Designing a minibinder against a Desulfovibrionaceae stress responsive protein

The target is a stress responsive protein from Desulfovibrionaceae.

Target sequence: MQEGKDMLKHIVVWKFKEWAEGRSKRENLELAQALLETLPASVPAIRHLEAGLNIVDTDASYDLALLVDVDDRRALNDYLNHPSHQAVSARIAPLCESRVCVDKENRQK

Starting binder sequence: EEEEDDDDDDYIERLARRLARLIERIQRILDAGGDDDDEELDELFDEAEDVLKQLIQIAREREEEEEEE

Modelled complex:
């Protein structure tokens, strides 16, 4: 049972506030990336996680991007509802001006 | 207006803008009622994932270059 075992791609991008919670944008970006990178060790549903800061000083729309691979929509729900994810999400949400999340199941056809 | 920091920075900026446009388009299709059956969404996600992975790889390479010697 593995042919075309599709993964669900979960992409999140954030734009960060210039100042939040007593920290600068740079400090908050570093904090957020570090928090996200702890999730694979504590959330079994994660097949792969990559986070990247926008490393150039640009006016591009987003400052931090995240790609998470999970097995399917049930695994996505397990990830989203996991206490570790909820804790990290609660730490990151107030740091950001905006957040966009898109999901797509990559199905074999 | 042709202020160059580095050629790599220009490339990274183009990738970042491309990603932003891809995500915006995906959002517009989803807002219009698109779903997993939409072939345009499939193509947009594949490109967005590819661009995102390139950006992440570049960031990692820059960190390694700064630390390795």

All structures and binding changes described here were computed, and none was observed experimentally.

The first variant made four swaps in the starting binder: E13K, A20D, L52R and K53H. Binder Glu13 had rested on target Thr58, Ala20 on Tyr62, Leu52 on Ala65 and Leu67, and Lys53 on Leu67. This binder was predicted to fall far short of the template, meaning the best design so far. No reliable pose emerged. Putting charges against nonpolar surfaces may have been costly, though no swap was tested alone.

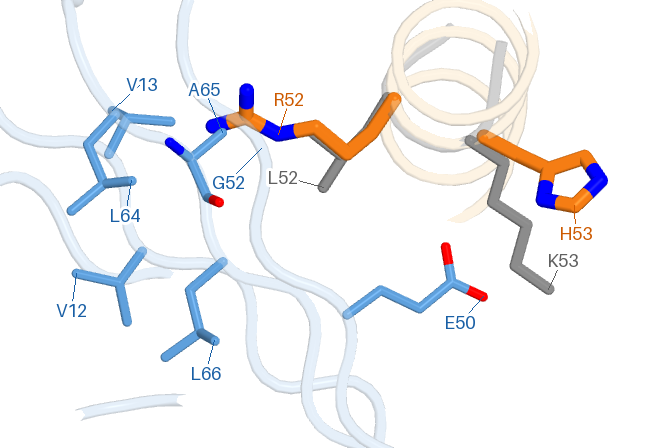
L52R and K53H overlaid on the template's pose near target Val13, Leu64 and Ala65, with old side chains gray, new ones orange and target residues blue. Dashes in these pictures mark polar contacts in a single prediction; the description keeps to bonds found in a majority of the models.

Next came E13D, D36E, E49D and R60Q. Binder Glu13 had touched target Thr58, Asp36 lay near the like-charged Glu105, and Arg60 grazed Glu50. Binder Glu49 had contacted target Leu67 and formed a salt bridge with Lys9, close to the acidic Asp69. Predicted recognition of the target was far poorer, and the binder could not be placed with confidence. One possibility is that the shorter aspartate at 49 could not reach target Lys9.

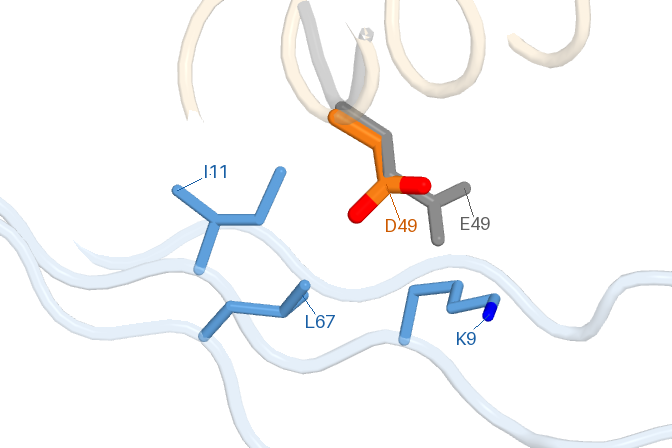
E49D overlaid on the template's pose, beside target Lys9, Ile11 and Leu67.

L41F replaced a leucine in the binder's second helix that only brushed target Lys104. The variant gained predicted affinity and became the template. Phe41 settled against Lys104, probably because a broad ring covers the nonpolar stem of lysine well. Binder Asp36 also gained contact with Lys104 and a hydrogen bond to the backbone of target Glu105, while Phe45 reached target Lys9.

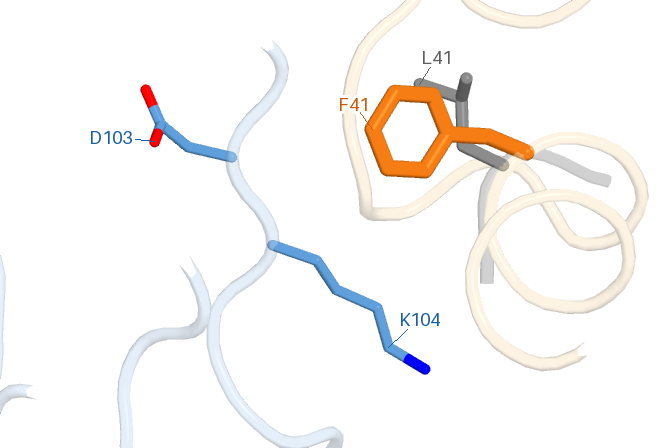
L41F beside target Asp103 and Lys104.

D9S, I26R, E39G and E49D followed. Binder Asp9 had skimmed target Val56, Ile26 had rested on Val102, Glu39 had no stable contact, and Glu49 paired with Lys9. According to the prediction, this variant bound far worse than the template. With no dependable pose, the cause stayed open: candidates included a charge facing target Val102, a helix-loosening glycine and, again, the shortened acid at 49.

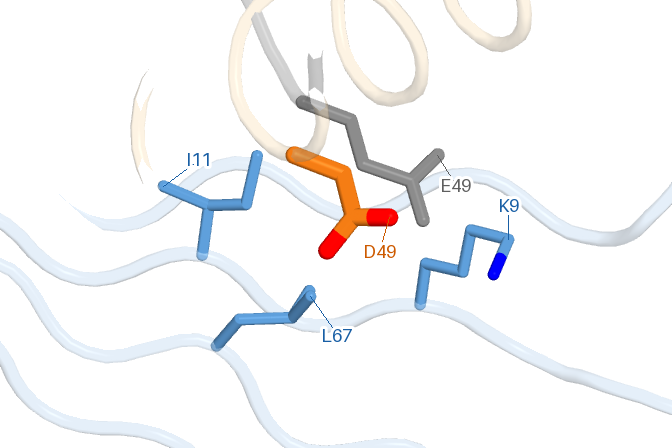
E49D overlaid on the template's pose, with target Lys9, Ile11 and Leu67.

D6A removed an acid that had no lasting contact with the target, near the start of the binder's first helix. The model returned essentially unaltered binding, and the template was kept. Ala6 made no contact either, which probably explains the indifference.

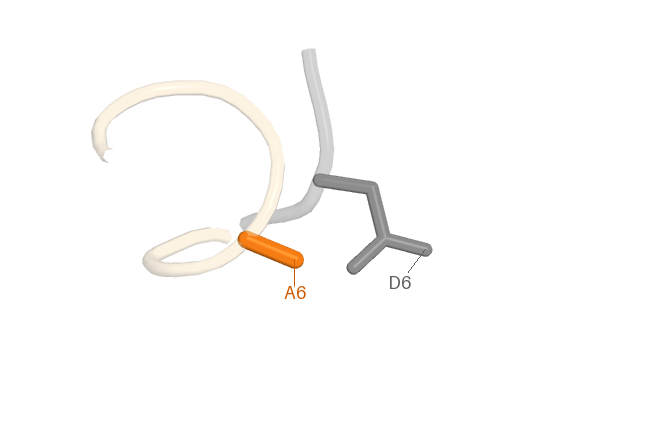
D6A, with no target residue near enough to be drawn.

F45M changed a residue in the binder's second helix that lay across target Lys9, Ile11, Val102, Asp103 and Lys104. The binder with this swap was predicted to underperform the template by a wide margin. It had no trustworthy pose. Methionine is also hydrophobic, so this patch of strands seems to need the breadth and rigidity of a ring.

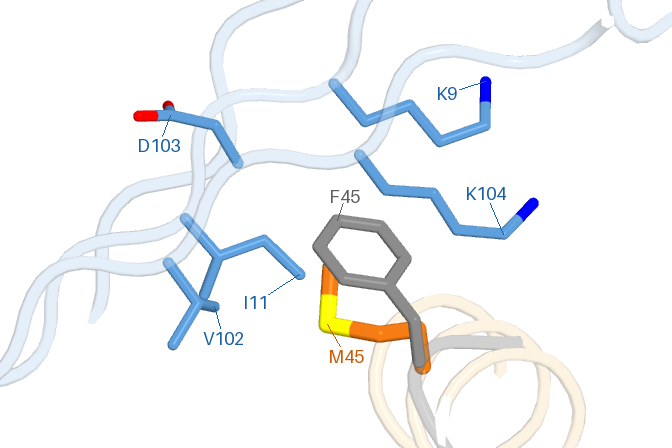
F45M among target Lys9, Ile11, Val102, Asp103 and Lys104.

The next variant combined D8I, A16F, D37E and I56F. Binder Asp8 and Asp37 had no steady partners, Ala16 just reached target Asn54, and Ile56 rested on Glu50 and Ala51. Recognition was predicted to be better, and this became the template. Binder Phe16 spread over target Leu53, Asn54 and Tyr62 through Ala65, while Phe56 added Gly52 and Leu67. Binder Glu37 formed a salt bridge with target Arg107, Glu13 hydrogen-bonded to Thr58, and Ile8 stayed clear. Binder Ile12, Leu52 and Lys53 lost some packing. The rings plausibly filled space that smaller residues had left open, but the credit belongs to the set.

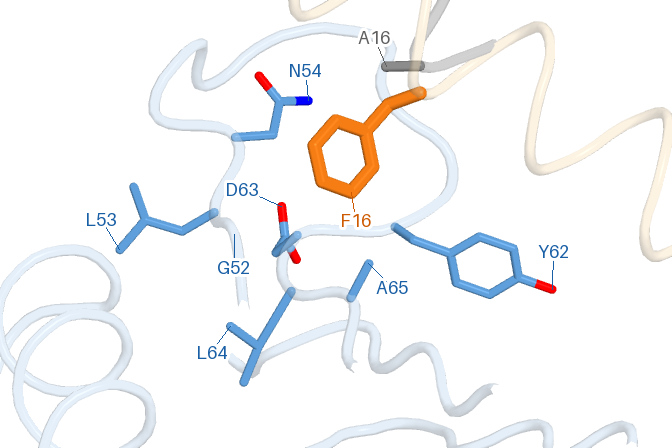
A16F against target Leu53, Asn54, Tyr62 and Ala65.

A20L enlarged a first-helix alanine that sat on target Tyr62. The variant lost predicted affinity. Leu20 still touched Tyr62, but binder Gln27 came off target Val100. The branched side chain may have fitted awkwardly and nudged the helix.

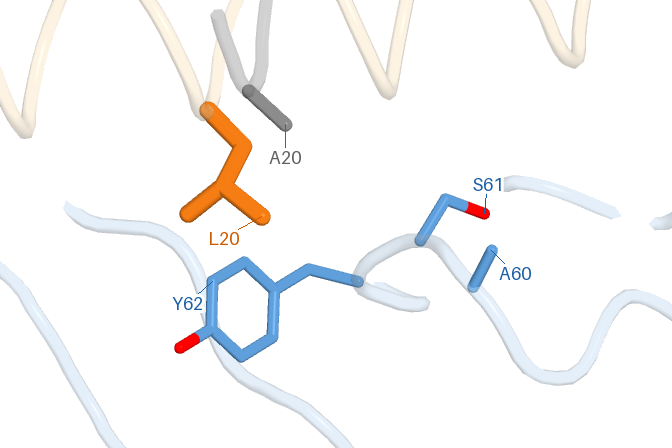
A20L beside target Ala60, Ser61 and Tyr62.

E13F, A20K, D36W and E49R were then tried together. Binder Glu13 had touched target Val56 and hydrogen-bonded to Thr58, Ala20 sat on Tyr62, and Glu49 paired with Lys9. Binder Asp36 had engaged target Lys104, the Glu105 backbone and Arg107. In the prediction, the variant bound far worse than the template. All the new side chains found packing partners, and binder Arg49 paired with target Asp69. However, the old residues' hydrogen bonds and salt bridges disappeared, as did binder Glu37's bridge to Arg107. Extra bulk apparently could not replace those polar pairings.

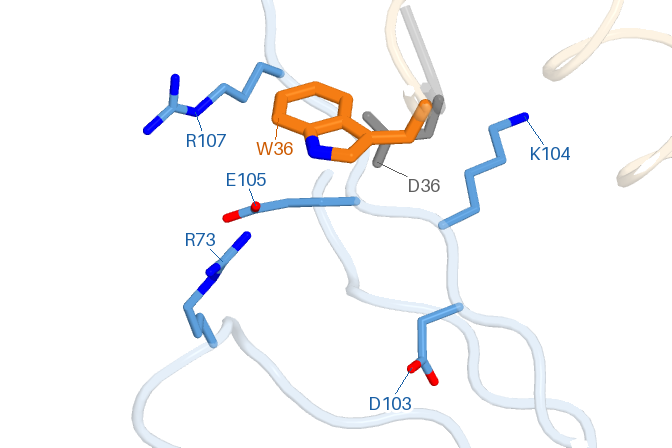
D36W near target Lys104, Glu105 and Arg107.

Another variant carried D10T, E39P, D42E and I58L. Of the old binder residues, only Asp42 reached the target, grazing Lys104. The model indicated improved binding, and all four swaps were carried forward. Binder Thr10 brushed target Val56, Glu42 still grazed Lys104, and Pro39 and Leu58 stayed out of contact. Binder Arg17 gained packing on target Ala60. These small changes do not clearly explain the gain.

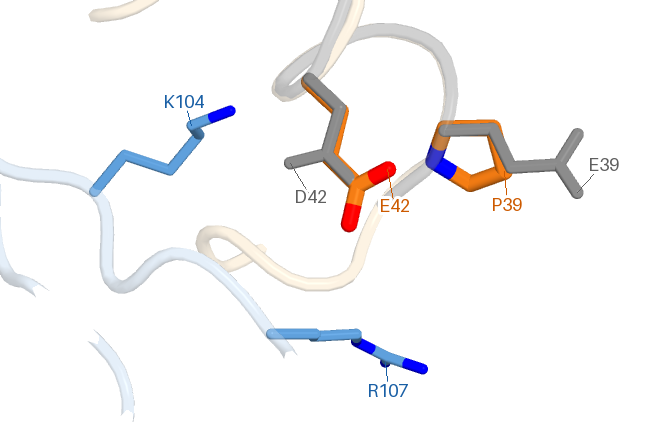
D42E and E39P near target Lys104 and Arg107.

D9Y, E13G, F16Y and E49Q came next. Binder Asp9 had rested on target Ile55, Glu13 had packed along the neighbouring loop and hydrogen-bonded to Thr58 and Ser61, Phe16 filled its broad site, and Glu49 paired with Lys9. This binder was predicted to perform far below the template. Tyr9 added target Val56, but Gly13 lost the hydrogen bonds and Gln49 the salt bridge. Tyr16 kept only target Leu53 and Asn54, perhaps because its hydroxyl was hard to accommodate. Any of these losses could have contributed.

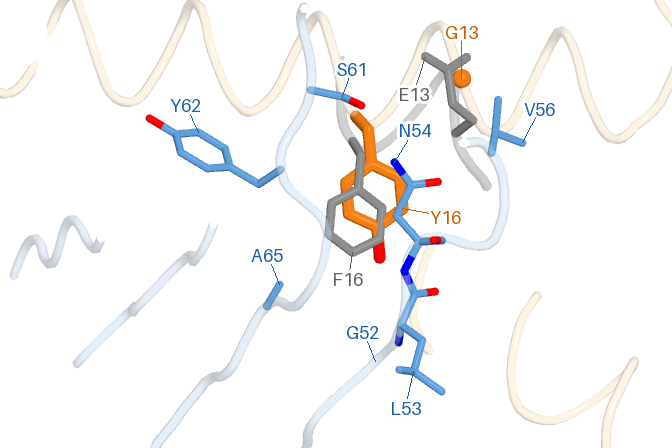
F16Y and E13G near target Leu53, Asn54, Val56 and Tyr62.

Q57R altered a second-helix glutamine with no persistent target contact. Predicted recognition was intact but no better, so the template stood. Arg57 also found no partner, which probably left its charge with little influence.

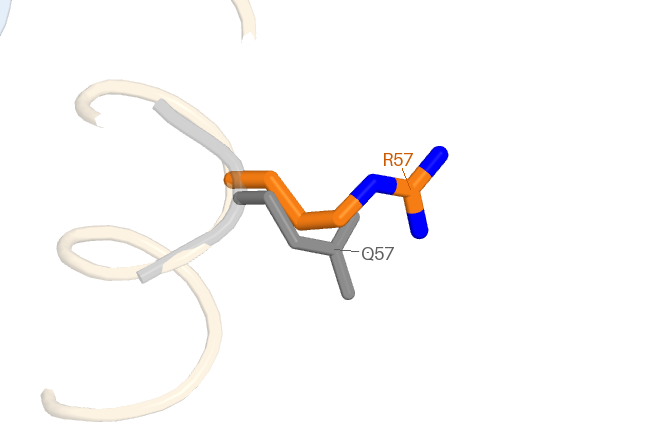
Q57R, with no target residue within drawing distance.

The following variant joined A20L, F41Y, D46A and F56Y. Binder Ala20 had touched target Tyr62, Phe41 and Asp46 had engaged Lys104 by packing and a salt bridge respectively, and Phe56 had covered Glu50 through Gly52 and Leu67. The variant lost affinity in the model. Binder Tyr41 gained a hydrogen bond to the backbone of target Asp103, and Leu20 moved to Val13. However, Ala46 lost the bridge, Tyr56 left Gly52 and Leu67, and Glu13 lost its loop packing. Since A20L had already been unfavorable alone, the tyrosines cannot be assigned the blame.

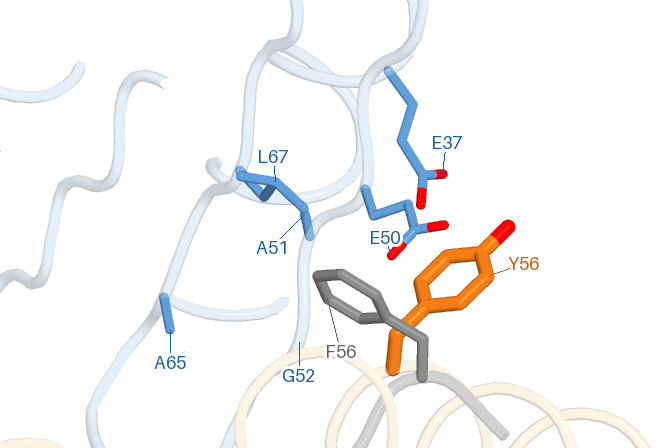
F56Y near target Glu50, Ala51, Gly52 and Leu67.

E1S, Q27L and E43A were introduced together. Binder Gln27 had rested on target Val100, while Glu1 and Glu43 had no steady contacts. The prediction had this variant binding better than the template, which it replaced. Leu27 stayed on Val100, and Ser1 and Ala43 remained unengaged. Leucine is a natural partner for valine, though removing two acids from a very acidic binder may also have helped.

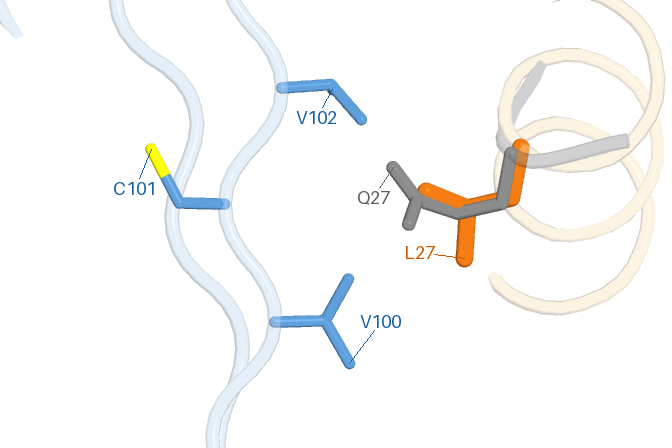
Q27L beside target Val100, Cys101 and Val102.

D5R reversed the charge of a first-helix residue that did not steadily touch the target. The model gave improved binding, and the swap was kept. Arg5 made no contact itself. Binder Leu55 gained packing on target Gly52, but binder Glu13 and Arg62 lost hydrogen bonds, and Arg62 approached the like-charged target Arg26. These shifts leave the gain unexplained, although a change in overall charge could have played a part.

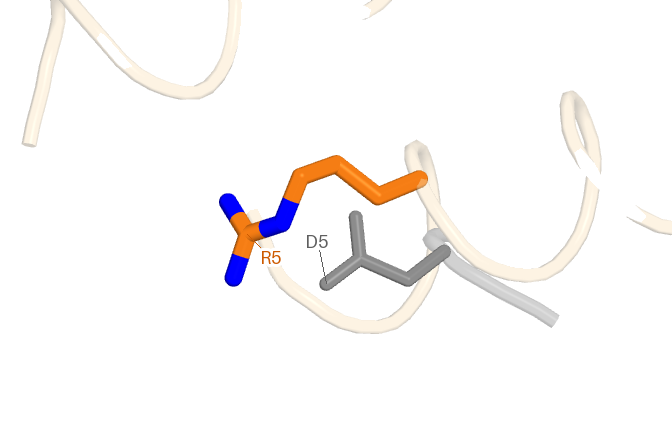
D5R, with no target residue close enough to appear.

A20F put a ring in place of the binder alanine on target Tyr62. This binder was predicted to roughly match the template, which was retained. Phe20 touched target Ala60, Ser61 and Tyr62, and binder Ile23 also reached Tyr62. A flat ring may fit along this loop more easily than leucine did, yet the added contact brought no clear benefit.

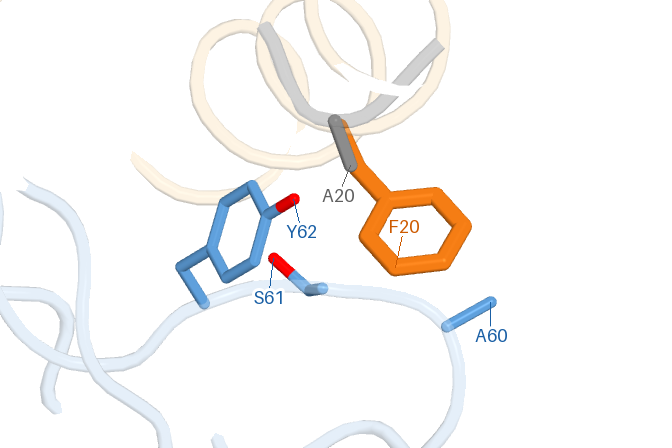
A20F beside target Ala60, Ser61 and Tyr62.

The best design overall was the D5R variant, with a confidently modelled interface and predicted binding far better than that of the starting binder.

Final binder sequence: SEEERDDIDTYIERLFRRLARLIERILRILDAGGDDEDPEFEALFDEAEDVLKQLFQLAREREEEEEEE

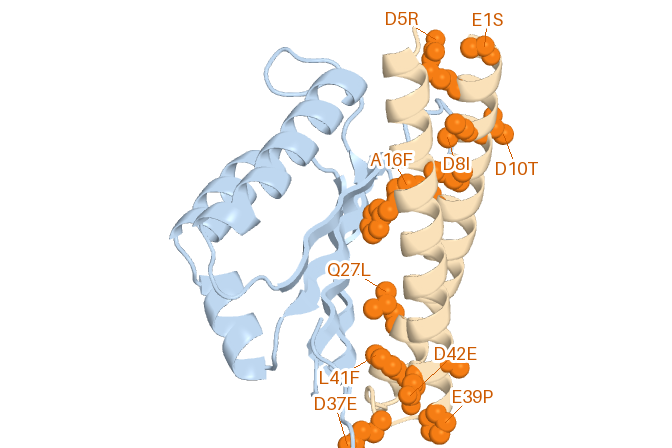
The final complex, with the target pale blue, the binder pale orange and side chains that differ from the start as orange spheres.

The predictions favor a binder that lays phenylalanines across this target's strands and adjoining loops. Single swaps supported binder Phe45 over target Lys9, Ile11 and Val102 through Lys104, and Phe41 on Lys104. Support for Phe16 between target Leu53 and Ala65, and for Phe56 by Gly52 and Leu67, came only from combined swaps. Aliphatic residues at binder positions 26 and 27 appeared to suit target Val102 and Val100, and alanine sufficed at 20.

Around this core, the favored designs kept binder acids facing target bases: Glu49 at Lys9, Asp46 at Lys104, and Asp36 and Glu37 at Arg107, with Glu13 hydrogen-bonding to Thr58. The predictions argue against methionine at 45 and leucine at 20. More tentatively, they discourage replacing Glu13 or Glu49, putting tyrosine at 16 or 56, and placing new charges against nonpolar patches.